# Mutating a minibinder against COP9 signalosome subunit 9

The target is COP9 signalosome complex subunit 9 from Candida glabrata.

Target sequence: MDSYKTQWLTSEGDERVRCELLAFGTVEDLERGTLNAQDRNVLVKLSILNYVYGKQVVTFDALLKNYAQAGIELTDNDIEMILLELCNHGIMDVSIDSVAREVKVLQLSRYRDVYCGERELLVVNPTKVITNIEIIDTLQAYSDKL

Starting binder: GNEELLRVIGRLLEKIERALDREPELAHDAFWAIPQAIFAMFVPEDAEAILREIRREYPRIWRRFERRRQ

Every structure and outcome here is a computed prediction, not a laboratory measurement.

## F65Y

Binder F65, in helix 4, has no consistent contact with the target. F65Y is predicted to give a better binder, so it becomes the parent, the design on which further mutants are built and judged. The tyrosine hydrogen bonds to the backbone of target L106, and binder R69 gains a salt bridge to target D93. The added hydroxyl probably helps tether helix 4.

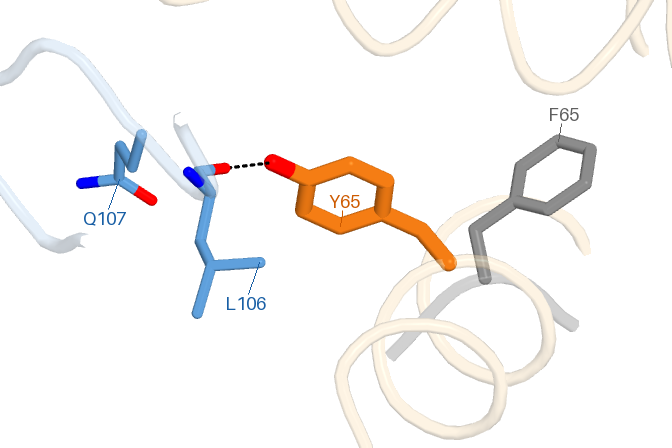
F65Y beside target L106 and Q107, with the old side chain gray, the new one orange and target residues blue. Throughout, dashed lines are the polar contacts of just the one model drawn; only those that persist from model to model count as bonds in the text.

## A40L

Binder A40, in helix 2, rests against target Y111. The A40L mutant is modelled as no gain, no loss, and the parent stays. Leucine also reaches target Y53, V114, I130 and I135, so there seems to be room for it, but the extra contact buys nothing.

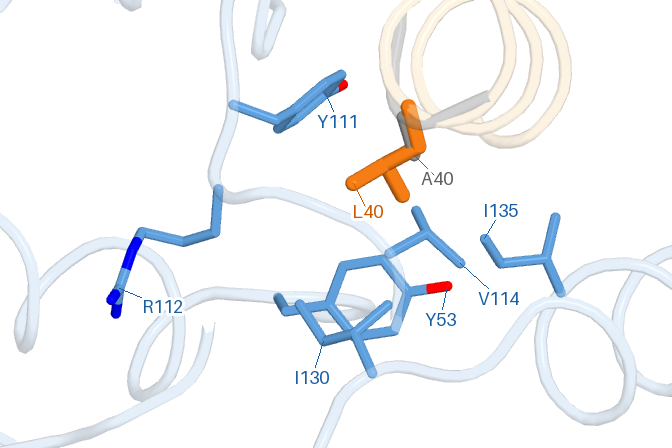
A40L among target Y53, Y111, R112, V114, I130 and I135.

## E23L and A40D

Binder E23 lies in a loop with no regular partner, while A40 meets target Y111. With E23L and A40D together, predicted binding strength shrinks sharply. L23 only grazes target K145 and L146, and D40 grazes target K5, V114 and I135. Binder D29 loses its hydrogen bond to target Q56. A carboxylate in a largely hydrophobic patch is a plausible culprit, though neither mutation is tested alone.

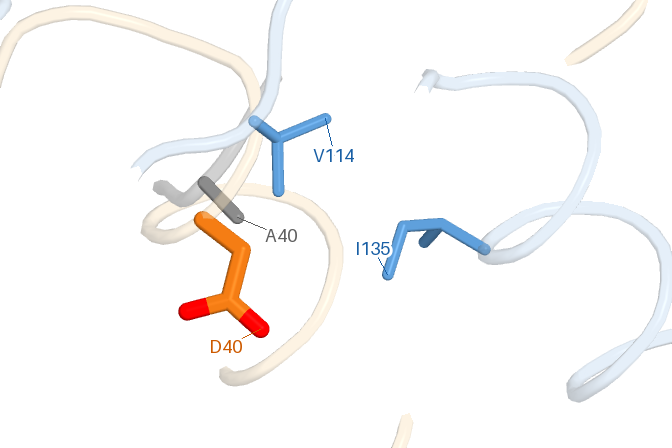
A40D near target V114 and I135, with the old binder laid onto the new pose.

## I9L

In helix 1, binder I9 leans on target L139. Once I9L is made, the binder is expected to grip about as tightly as the parent, which is retained. Leucine finds no stable contact, and binder Y65 loses its bond to target L106. The contacts don't explain why these losses cost nothing.

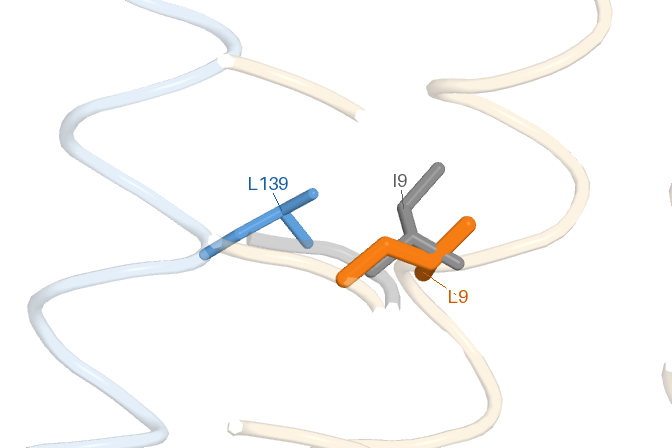
I9L with target L139.

## E4N

Binder E4, early in helix 1, lies against target I136. E4N gives a worse binder in the prediction. Asparagine still touches I136, so the contacts offer no explanation, although its poorer helix propensity or the lost charge may matter.

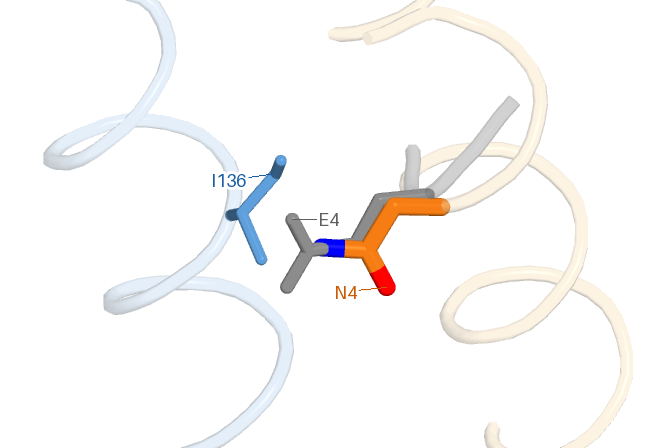
E4N beside target I136.

## Q36W

Binder Q36, in helix 2, sits against target Y53 and L108 and hydrogen bonds to the backbone of target G54. The Q36W mutant is one to drop, with far worse predicted binding. Tryptophan keeps the packing and reaches target I135 and T138, but the hydrogen bond goes, and binder D29 and A40 leave target Y142 and Y111, respectively. The bulky ring probably unseats the helix.

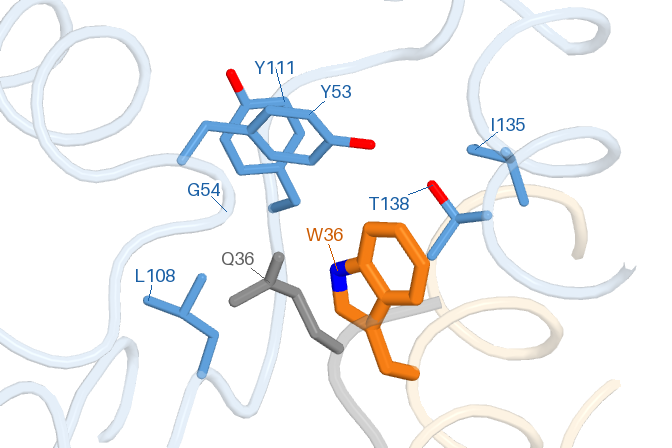
Q36W among target Y53, G54, L108, Y111, I135 and T138.

## H28Y and F39Y

Along helix 2, binder H28 brushes target Q56 and binder F39 contacts target S109. With H28Y and F39Y, computed binding strength holds steady, and neither is carried forward. Each tyrosine keeps its predecessor's contact, suggesting a conservative swap, while binder R69 gains a hydrogen bond to target Q107.

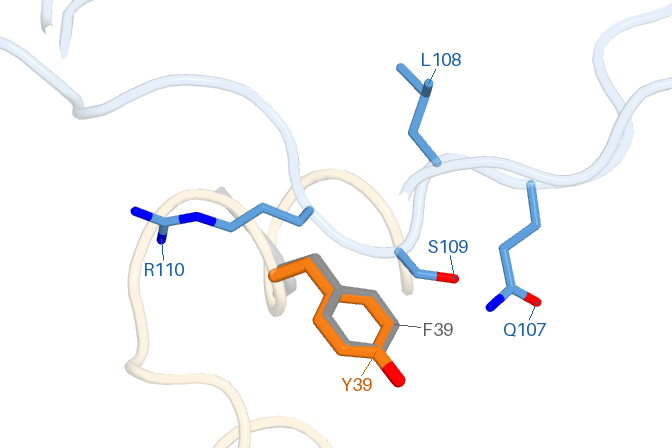
F39Y alongside target Q107, L108, S109 and R110.

## W32I

Binder W32, in helix 2, covers target G54, K55, Q56 and V105, and hydrogen bonds to the V105 backbone. After W32I, the binder is predicted to hold on far more loosely than the parent. Isoleucine only skims target V105 and L106, and binder D29 and Y65 lose their hydrogen bonds. A short, branched side chain probably cannot span this surface as a flat ring does.

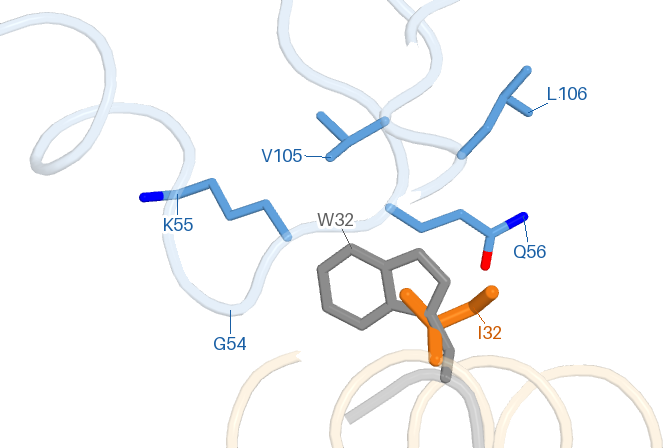
W32I with target G54, K55, Q56, V105 and L106.

## K15A

Binder K15, in helix 1, touches target S143 and L146 and hydrogen bonds to the S143 backbone. K15A makes no appreciable change in predicted binding, so the parent stays. Alanine retains only the L146 contact. The lysine's bond seems dispensable, perhaps because fixing a flexible side chain offsets the gain.

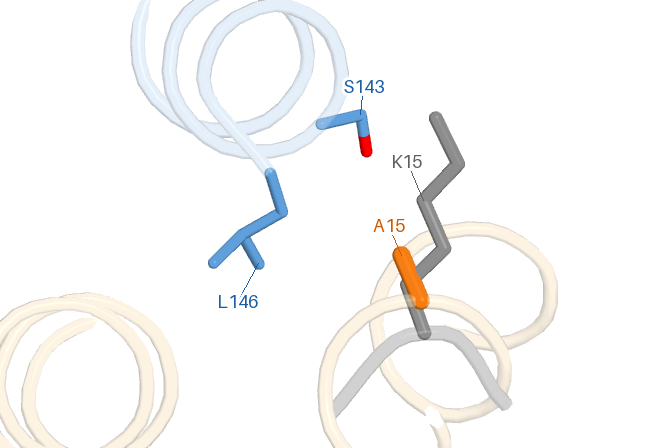
K15A beside target S143 and L146.

## A27R

Binder A27, in helix 2, is just within reach of target L146. The A27R mutant is discarded, as it is modelled to bind far worse. Arginine finds no steady partner, binder L26 leaves target K145 and L146, and binder Y65 loses its backbone bond. Binder H28 and F39 pick up contacts, suggesting that the binder shifts to accommodate the long, charged side chain.

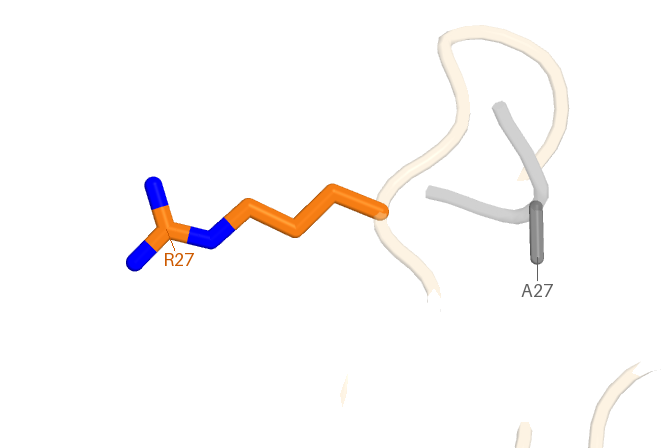
A27R with the old binder laid onto the new pose and no target residue close enough to draw.

## Q36Y

The parent's Q36 combines packing against target Y53 and L108 with a bond to the target's G54 backbone. For Q36Y, the expected strength of binding falls. Tyrosine preserves the packing but not the bond, and binder W32 slides toward target L106 and Q107. Both aromatic replacements thus point to a site that suits a slim, polar side chain.

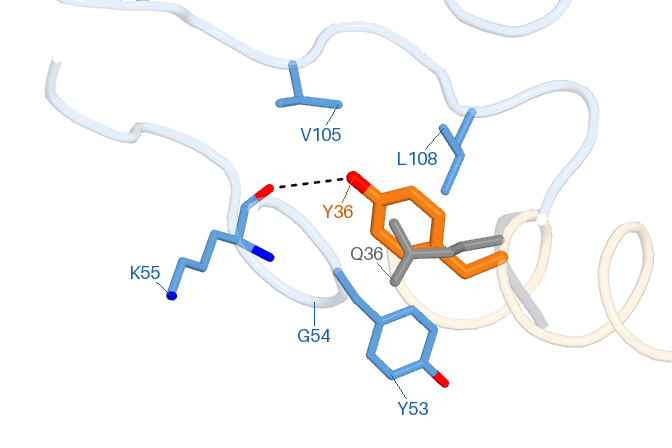
Q36Y among target Y53, G54, K55, V105 and L108.

## F39E

The ring of binder F39 rests on target S109. With F39E in place, the modelled grip is much looser than the parent's. Glutamate still touches S109, but binder Q36 trades target Y53 for Y111, and binder W32 loses its backbone bond. Replacing a ring with a charge appears to disturb how helix 2 sits.

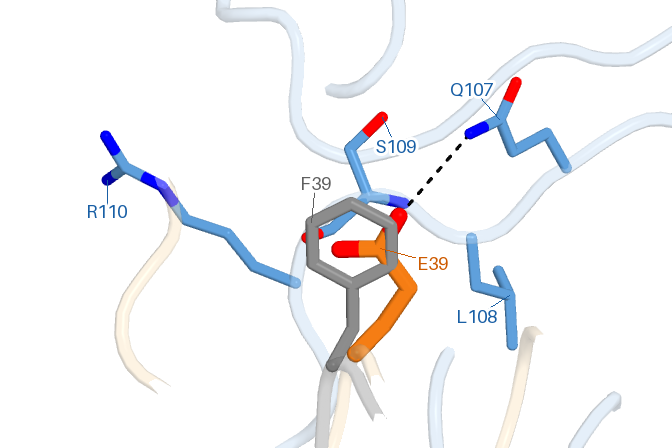
F39E alongside target Q107, L108, S109 and R110.

## A19Y

Binder A19, in helix 1, makes glancing contact with target L146. A19Y is computed to be a worse binder. Tyrosine actually packs more fully against L146, so the contacts don't account for the loss.

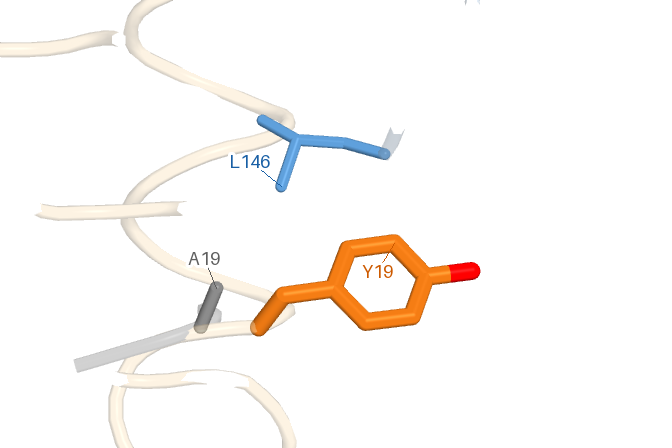
A19Y next to target L146.

## P35V and F39Y

Within helix 2, binder P35 grazes target L108, and binder F39 meets target S109. The mutant with P35V and F39Y is a keeper, predicted to bind better, and becomes the parent. V35 contacts target Q107, and Y39 spreads across target Q107, L108 and S109. Binder H28 and Y65 gain hydrogen bonds to target Q56 and Q107, respectively.

Replacing proline restores a backbone NH and may relax the helix. F39Y brings no gain when paired with H28Y, which hints that valine matters, but P35V is never tested alone and the credit belongs to the pair.

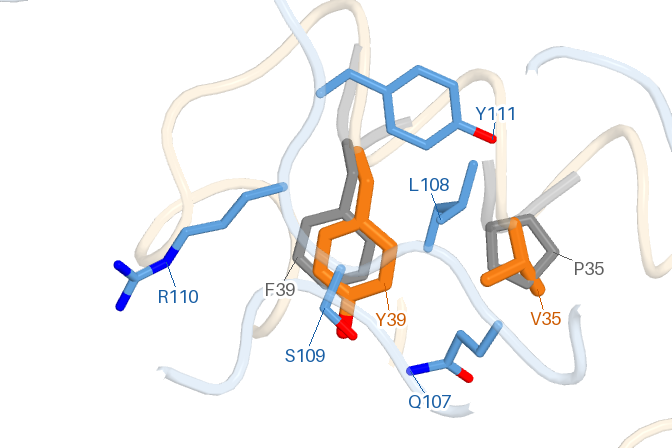
P35V and F39Y with target Q107, L108, S109, R110 and Y111.

## W32F

In this parent, W32 lies over target G54, K55, Q56 and V105 and bonds to the backbones of target V105 and L106. With W32F, predicted binding strength grows, and this mutant becomes the parent. Phenylalanine gives up those bonds but packs against target K55, Q56, V105 and L106. Binder Q36 also recovers its bond to target G54, which the previous parent lacks. Ring fit apparently matters more here than the indole's hydrogen bonding.

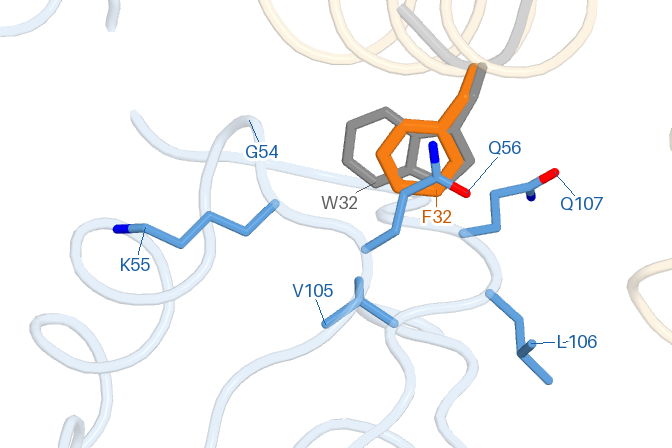
W32F among target G54, K55, Q56, V105, L106 and Q107.

## P44L

Binder P44, in helix 3, lightly touches target R110. Once P44L is made, the binder is expected to grip more loosely than the parent. Leucine merely brushes target S109 and R110, and binder F32 loses target K55. This proline may help set the local backbone shape.

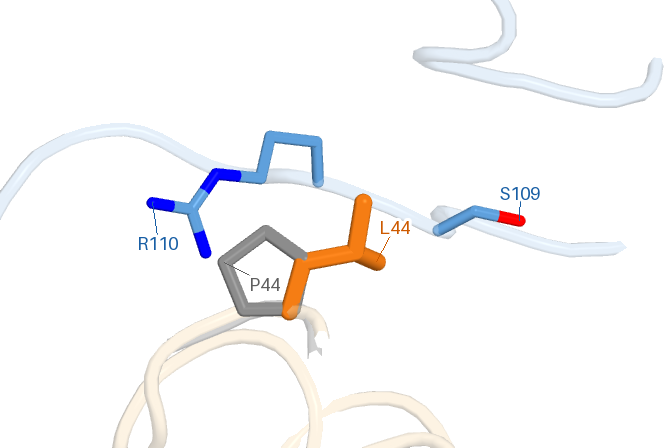
P44L near target S109 and R110.

## G1H and F32H

The binder's N-terminal G1 skims target I136, while its F32 sits against target K55, Q56, V105 and L106. G1H with F32H is predicted to give a far worse binder. H1 has no lasting contact, H32 keeps only target Q56, and binder Y65 loses its bond to target Q107. A smaller, more polar ring at position 32 is the likelier cause, though the mutations are not separated.

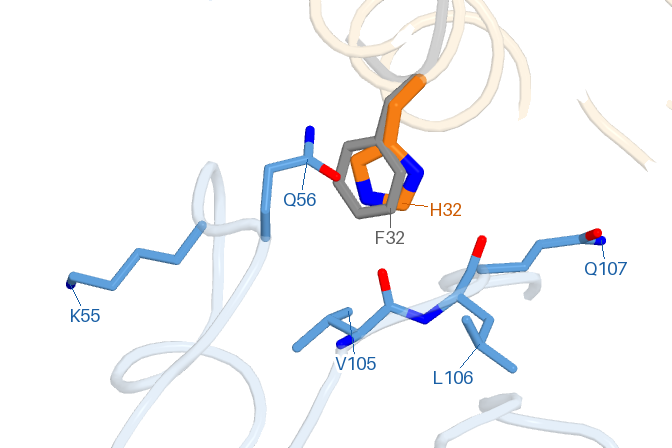
F32H with target K55, Q56, V105, L106 and Q107.

## The final design and what the target wants

The best design carries W32F, P35V, F39Y and F65Y. It is predicted to bind far better than the starting binder, with a confidently modelled interface.

Final binder: GNEELLRVIGRLLEKIERALDREPELAHDAFFAIVQAIYAMFVPEDAEAILREIRREYPRIWRRYERRRQ

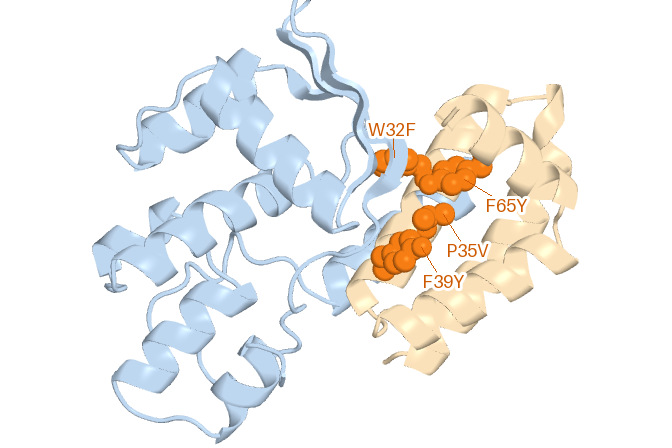
The whole final complex, with the target pale blue, the binder pale orange and side chains that differ from the start as orange spheres.

The predictions favor a binder that covers two neighboring surfaces. Against the target's C-terminal helix, mainly I135, I136, L139 and Y142, the design places nonpolar L5, V8, I9, L12, L26, A30, A33 and M41, most of them untested by mutation.

Against the target's Y53 to Q56 loop and V105 to S109 stretch, the models prefer a hydrophobic ring at binder position 32, with phenylalanine the best tried, and glutamine at 36, which can bond to the target backbone. They also favor valine at 35 paired with tyrosine at 39, and tyrosine at 65, which joins binder R69 in a polar network with target D93, L106 and Q107.

The predictions argue against large rings at binder positions 19 and 36, arginine at 27, isoleucine at 32, glutamate at 39, asparagine at 4 and leucine at 44. Aspartate at 40 and histidine at 32 are suspect too, though each is seen only in a double mutant. Extra contact alone, as with A40L and A19Y, does not ensure better predicted binding.